The target was an alpha/beta fold hydrolase from Chloroflexota.

Target sequence: MVRGQRGWPWMYLNLPYLGEAEAAYNKGDLELVAEIETQIWFQGGGRTAAQVSPTMRQLAYEMNYRALTHEAKKLGKRLPDAAVPSAERLGELNIPTLIIVGEHDIPYITAAADYMLERIPSAHKAIMADAAHLPNMDHPAEFQRLVGAFLAGLRIST

Starting minibinder sequence: MRVTVHSFFGGRRFVFDDPDEFLRALRGDDDDDEDLLEYFFLRSPLSGSRFSPFDPIWVITAD

All structures here were modeled rather than measured, so every effect on binding is a prediction.

## Mutant 1: F51L and P53M

In a binder loop, Phe51 rested on the target's Glu22, while Pro53 only grazed its Tyr108. Together, F51L and P53M seemed not to matter for predicted binding. The binder shifted, Leu51 found no lasting partner, and Met53 settled against the target's Trp41. Gains and losses may have canceled, and the starting design remained the parent.

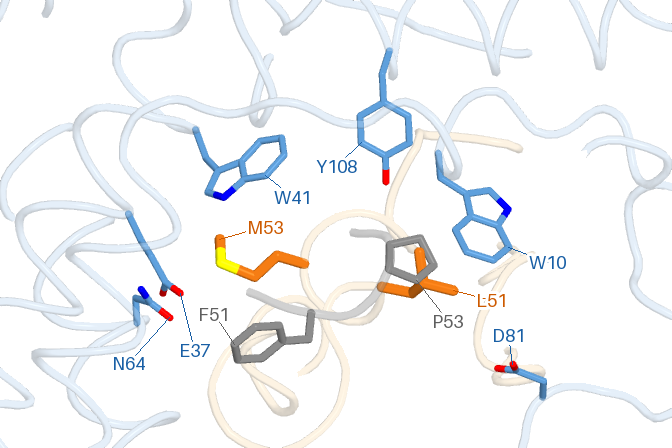
F51L and P53M near target Trp41 and Tyr108, with the old binder overlaid on the new pose (old side chains gray, new ones orange, target residues blue). In every panel, a dashed line is a polar contact in that particular model; some don't hold up in repeat predictions, and the text doesn't count them.

## Mutant 2: P45Y and S49E

Pro45, in the binder's second helix, had no steady target contact, and loop residue Ser49 hydrogen-bonded to the target's Glu37. After P45Y and S49E, the binder was predicted to hold on more tightly than the parent. In a shifted pose, Tyr45 packed on target His70 and Glu49 on target Leu79, while the binder's Ser52 and Pro53 reached target Asn64 and Met63. These new footholds probably helped, and both mutations were carried forward.

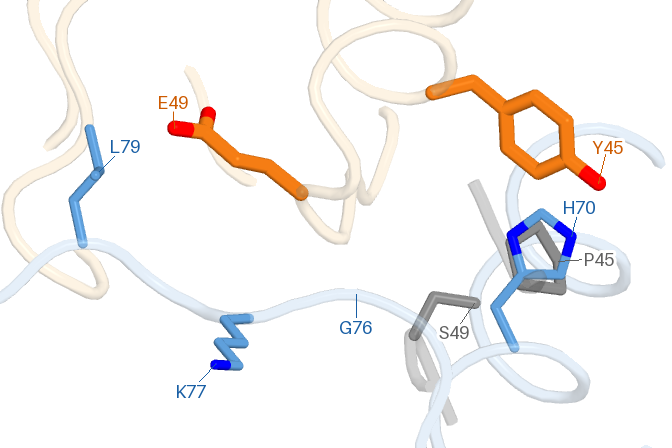
P45Y and S49E near target His70 and Leu79, with the old binder overlaid on the new pose.

## Mutant 3: L26I and D55M

Leu26, in the binder's first helix, lay against target Phe143, Gln144 and Val147; loop residue Asp55 brushed target Arg3. Taking on L26I and D55M would, by prediction, mean a loss of binding. Ile26 kept the same partners, and Met55 reached target Trp41, Ile109 and His133. However, the binder moved and its Arg50 lost a salt bridge to target Glu71, so the new packing may have come at the expense of the fit elsewhere.

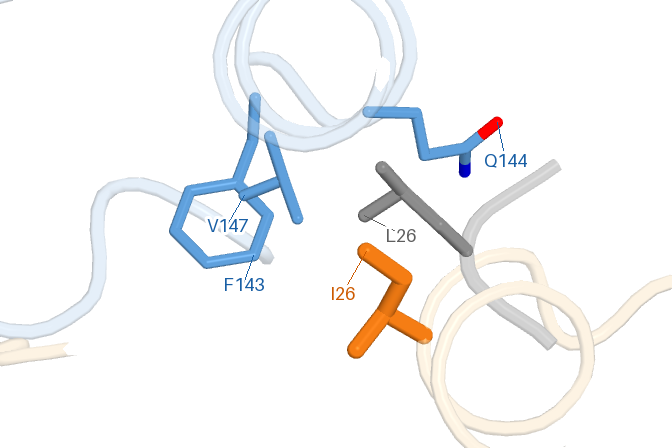
L26I beside target Phe143, Gln144 and Val147.

## Mutant 4: E49Q and D55Y

The binder's Glu49 leaned on target Leu79, and its Asp55 hardly met the target. The pair E49Q and D55Y appeared to hurt modeled binding. Gln49 had no stable contact, while Tyr55 packed on target Trp41, His133 and Leu134. The pose shifted, breaking the hydrogen bond from binder Ser52 to target Asn64. As in mutant 3, a bulky residue at position 55 may have displaced the loop, though neither mutant tested that alone.

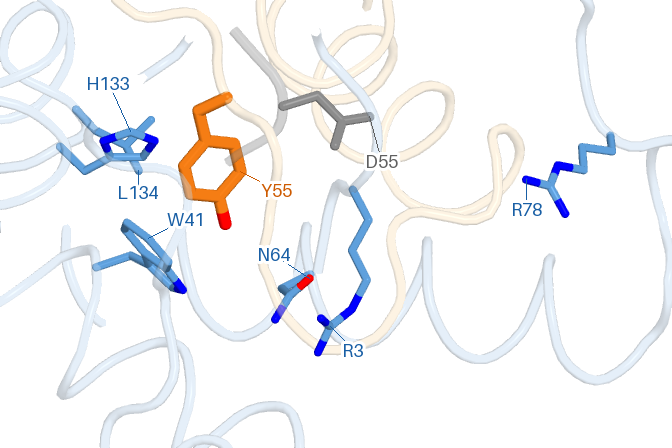
D55Y near target Trp41, His133 and Leu134.

## Mutant 5: L23R and E49M

Leu23, in the binder's first helix, packed on target Leu151, and Glu49 on target Leu79. With L23R and E49M, the expected grip was looser than the parent's. No reliable pose emerged, so new contacts could not be read. Putting a charge against a hydrophobic patch, as L23R would, was a plausible cost, but E49M could also have contributed.

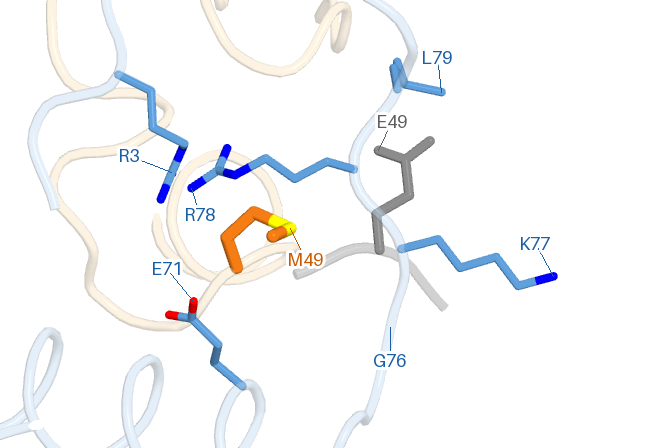
E49M near target Arg78 and Leu79, with the mutant overlaid on the parent's pose.

## Mutant 6: F41T

Phe41, in the binder's second helix, packed against target Arg66 and His70. Were the binder to adopt F41T, predicted binding would be essentially unchanged. The smaller Thr41 touched target Met63 instead, and binder Glu34 picked up target Leu59. The aromatic ring was apparently dispensable beside these polar residues, but the parent stayed as it was.

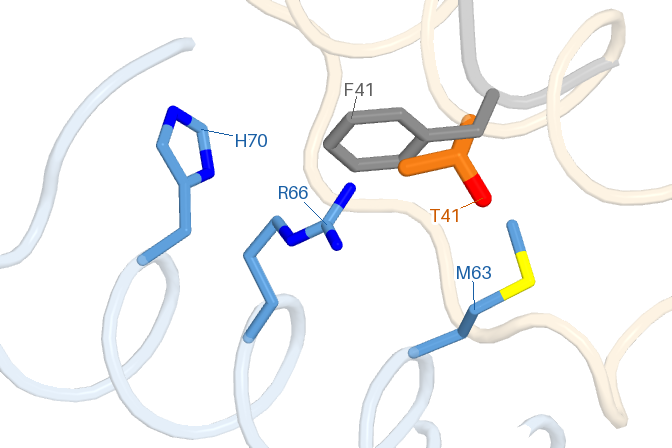
F41T beside target Met63, Arg66 and His70.

## Mutant 7: R27T and T61Y

Arg27, in the binder's first helix, touched target Gln144, while Thr61, in its third strand, packed on target Ile95 and Thr97. R27T with T61Y looked harmful to computed binding. The model could not place the binder with confidence. That strand had paired with the target's backbone, and a bulky tyrosine may have crowded it, although the loss of Arg27 could not be ruled out as the cause.

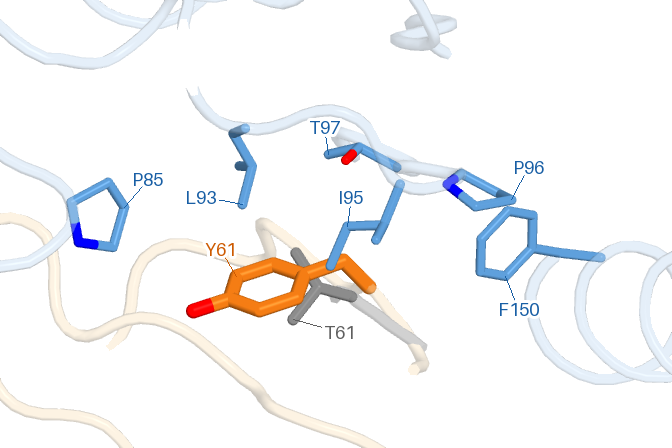
T61Y near target Ile95, Pro96 and Thr97.

## Mutant 8: E49D and F54L

Binder Glu49 touched target Leu79, and loop residue Phe54 nestled among target Glu37, Thr38, Trp41, Ala60, Asn64, His133 and Leu134. After E49D and F54L, the modeled binder held on more loosely than the parent. The pose changed, Asp49 lacked a steady partner, and Leu54 lay outside the pocket, against target Arg3 and Tyr108. A large, flat ring probably filled that pocket better, though both side chains had been shortened at once.

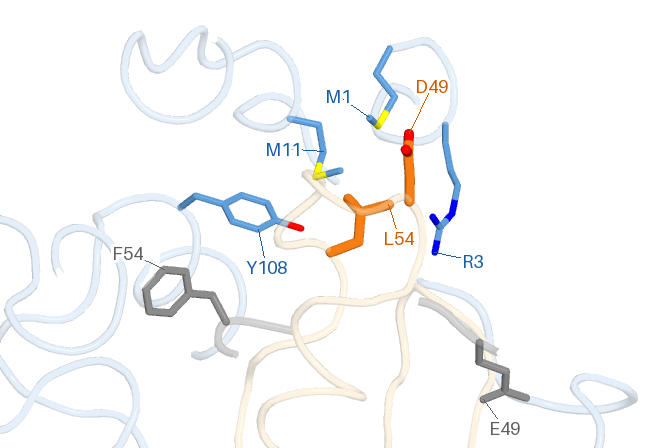
F54L and E49D with target Arg3 and Tyr108, the old binder overlaid on the new pose.

## Mutant 9: Y45L

Tyr45, in the binder's second helix, rested on target His70. If the binder took on Y45L, the predicted result would be weaker binding. Leu45 made no consistent contact, and the binder shifted. This lone mutation showed that tyrosine mattered here, probably because its ring offered the histidine a reach and a flat face that leucine lacked.

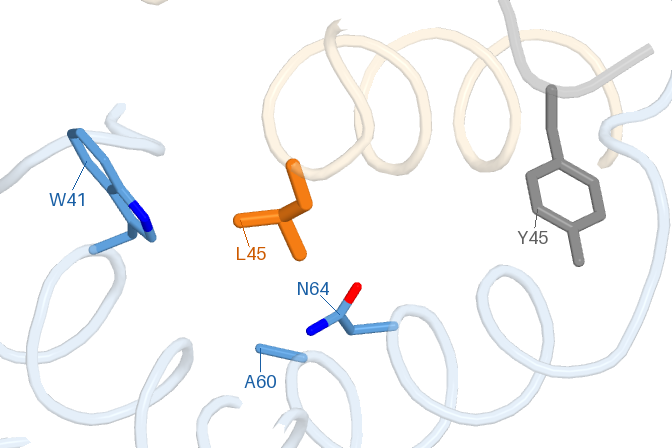
Y45L with target Trp41, Ala60 and Asn64, the old binder overlaid on the new pose.

## Mutant 10: F41Q

The binder's helical Phe41 still lay against target Arg66 and His70. F41Q seemed to help predicted binding greatly. Gln41 hydrogen-bonded to target Arg66 and to the backbone of target Met63, and binder Asp35 gained a hydrogen bond to target Asn136. Glutamine's amide can both donate and accept hydrogen bonds, and it apparently reached partners that the shorter threonine had not. This mutant became the parent.

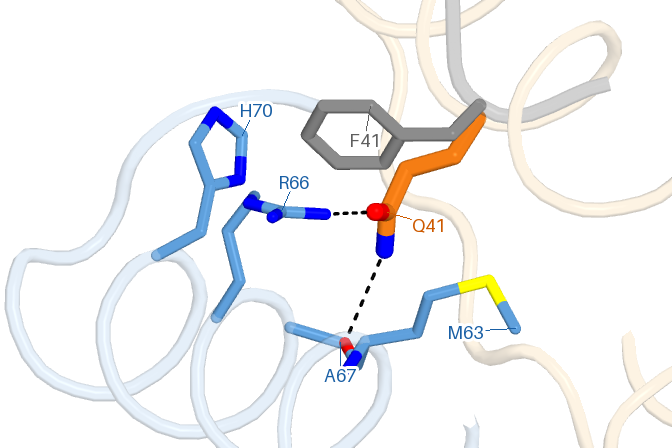
F41Q beside target Met63, Arg66 and His70.

## Mutant 11: Y45S and P53R

Binder Tyr45 now packed on target Arg66 and His70, and loop residue Pro53 on target Met63 and Asn64. After Y45S and P53R, the computed hold was far looser than the parent's. The binder moved, Ser45 had no lasting contact, and Arg53 formed a salt bridge with target Glu71. That charge pair probably could not repay the packing lost at both positions.

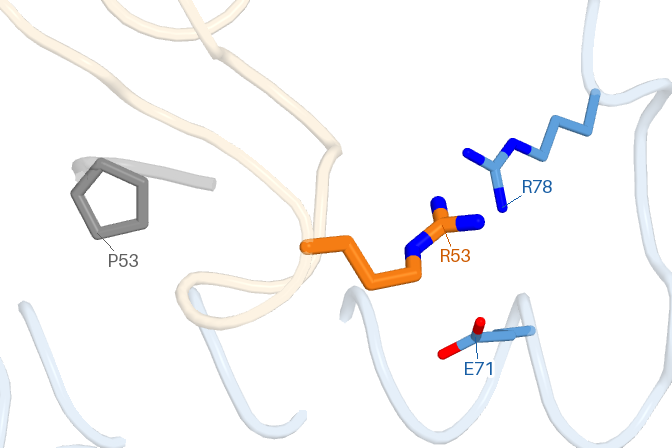
P53R near target Glu71 and Arg78, with the old binder overlaid on the new pose.

## Mutant 12: L26V and W58F

The binder's helical Leu26 touched target Phe143, Gln144 and Val147. Its loop residue Trp58 packed on target Ile100, Pro135, Asn136 and Phe143, and shared a backbone hydrogen bond with Ile100. Adopting L26V and W58F would bring an expected improvement in binding. Val26 kept its partners, and Phe58 lost only the packing on Ile100. The contacts did not explain the gain, though smaller side chains may have fitted more easily around Phe143. Both were carried forward.

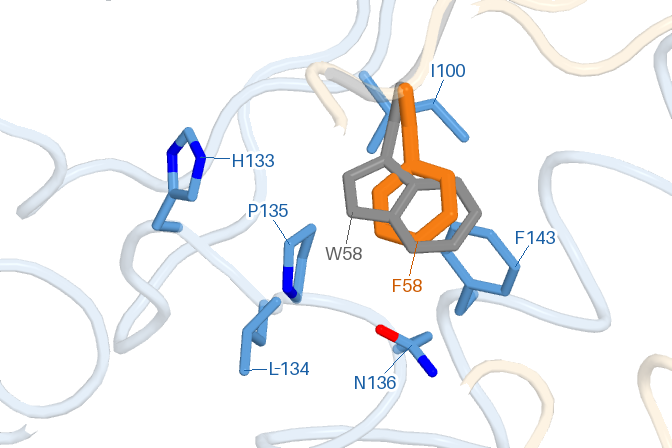
W58F near target Ile100, Pro135, Asn136 and Phe143.

## Mutant 13: E38Y and R50N

Glu38, in the binder's second helix, packed on target Leu59 and Met63. Loop residue Arg50 hydrogen-bonded to the target backbone at Leu75, Gly76 and Lys77. E38Y with R50N appeared to hurt predicted binding badly. Tyr38 lay against target Met56, Leu59 and Met137, while Asn50 touched only target Glu71. Binder Gln41 also lost its bond to target Arg66, and binder Leu37 left target Met63 and Leu134, suggesting that both helix and loop had been disturbed.

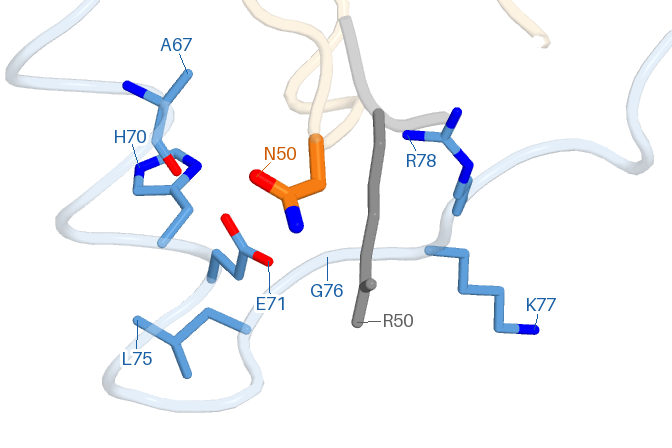
R50N near target Glu71, Gly76 and Lys77.

## Mutant 14: F8V and D63F

In the binder's loops, Phe8 packed on target Pro85, Leu90 and Met116, and the terminal Asp63 on target Ile95. With F8V and D63F, the binder was predicted to hold on much more loosely than the parent. No trustworthy pose was found. Valine may have been too small to cover that hydrophobic patch, but the effect of D63F could not be separated out.

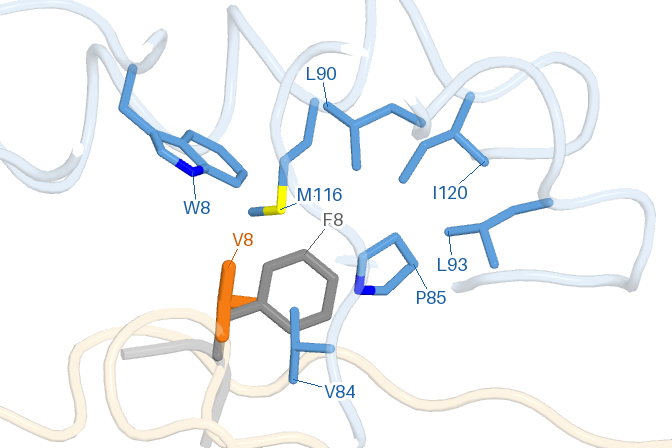
F8V near target Pro85, Leu90 and Met116.

## Mutant 15: L37K and R50L

Leu37, in the binder's second helix, packed on target Met63 and Leu134, while Arg50 held the target's loop around Gly76. Were the binder to take on L37K and R50L, the result would be a large predicted loss of binding. Its placement became uncertain. Lysine would bring charge to a nonpolar site, and leucine's side chain cannot hydrogen-bond, so either mismatch could have been responsible.

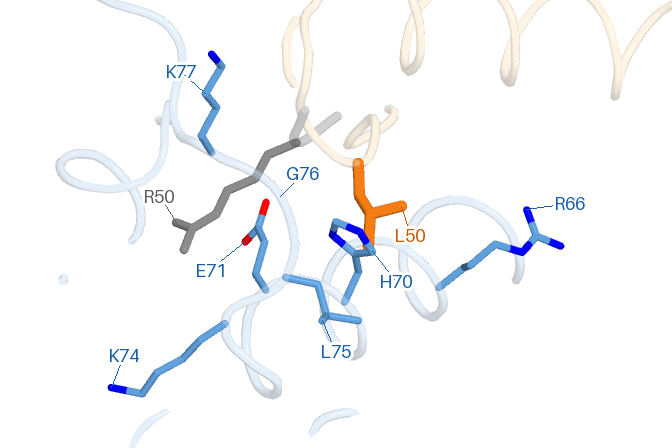
R50L near target His70, Gly76 and Lys77, with the mutant overlaid on the parent's pose.

## Mutant 16: D35N and R50D

In the binder's loops, Asp35 hydrogen-bonded to target Asn136 and touched Met137, and Arg50 bonded to the target backbone from Leu75 to Lys77. D35N with R50D seemed to help modeled binding. Asn35 kept only Met137. Asp50 retained the backbone bond with Lys77 and gained a hydrogen bond to target His70, despite the like charge of target Glu71 nearby. Those bonds, absent with Asn50, may have contributed, though neither mutation was tested alone. Both were carried forward.

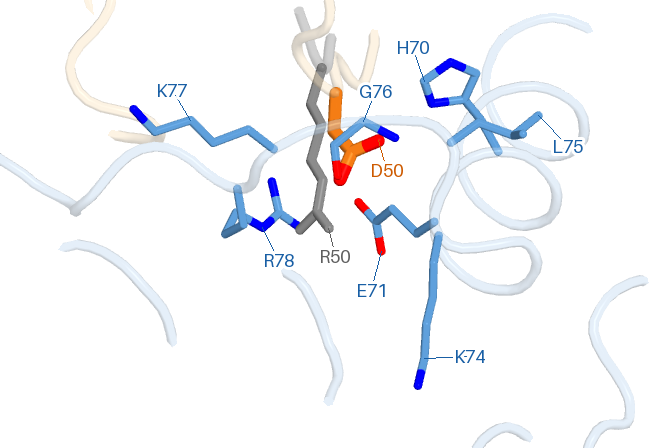
R50D near target His70, Glu71 and Lys77.

## Mutant 17: E49V and D55P

Binder Glu49 packed on target Leu79, and Asp55, in the same loop, now formed a salt bridge with target Arg78. After E49V and D55P, the expected hold was far weaker than the parent's. The model gave no dependable pose. Proline would remove the charge pairing and restrict the backbone, while valine might fall short of Leu79; either could have unsettled the loop.

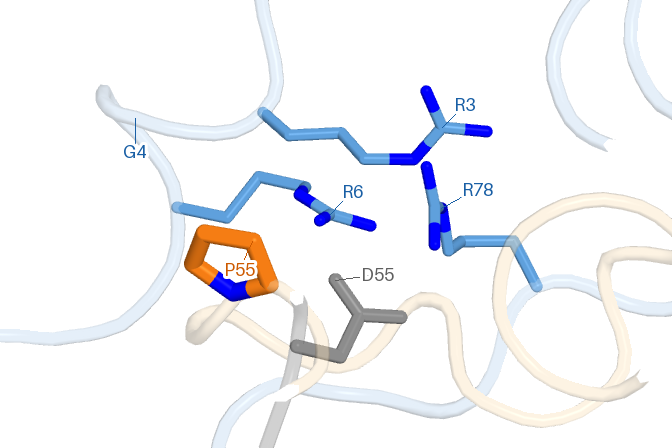
D55P near target Arg3 and Arg78, with the mutant overlaid on the parent's pose.

## Mutant 18: P53L

The binder's loop residue Pro53 sat against target Met63 and Asn64. Taking on P53L would cause a steep loss of computed binding. Leu53 kept those partners and added target Ala60 and Leu134, yet the binder's Met1 and Pro19 lost target Arg155, and its Val26 lost target Val147. In this pose, proline's compact, rigid ring probably let the rest of the binder seat properly.

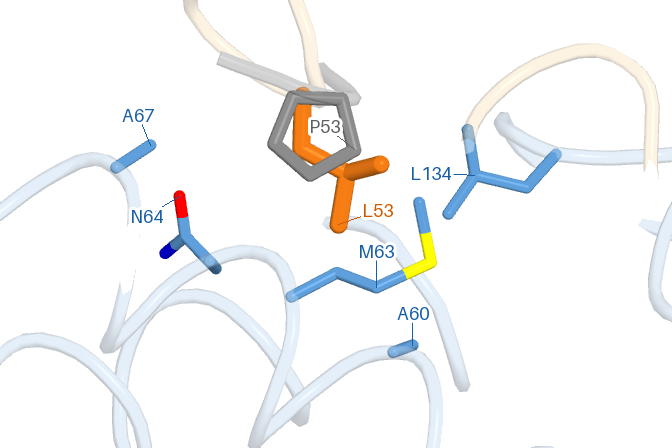
P53L beside target Ala60, Met63, Asn64 and Leu134.

## What the target wanted

The best design was mutant 16, carrying L26V, D35N, F41Q, P45Y, S49E, R50D and W58F. Its modeled interface was confident, and its predicted binding was far better than that of the starting design.

Final sequence: MRVTVHSFFGGRRFVFDDPDEFLRAVRGDDDDDENLLEYFQLRSYLSGEDFSPFDPIFVITAD

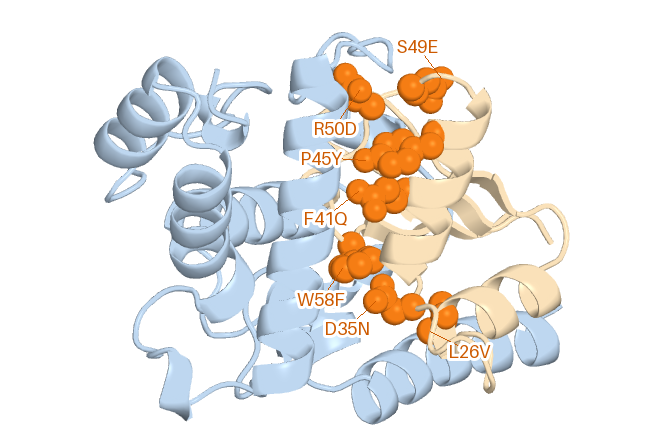
The final complex, with the target pale blue, the binder pale orange and side chains that differ from the start as orange spheres.

The predictions most clearly favored three binder residues: a hydrogen-bonding glutamine at 41 for target Met63 and Arg66, a tyrosine at 45 against His70, and a compact proline at 53 against Met63 and Asn64.

On the weaker evidence of paired mutations, they favored aromatic rings at binder position 54, in the target's Trp41 pocket, and at 8, near its Met116. They also favored leucines at 23 and 37, and modest hydrophobic residues at 26 and 58 around target Phe143. In the loop, the preferred set was Glu49, Asp50 and Asp55, facing target Leu79, His70 and Arg78 respectively. Binder residues 58, 60 and 62 kept their backbone pairing with the target.

The predictions argued against charges on hydrophobic patches, smaller residues in place of the rings at 8, 45 and 54, and extra bulk at 53, 55 or 61, even where it added local contacts.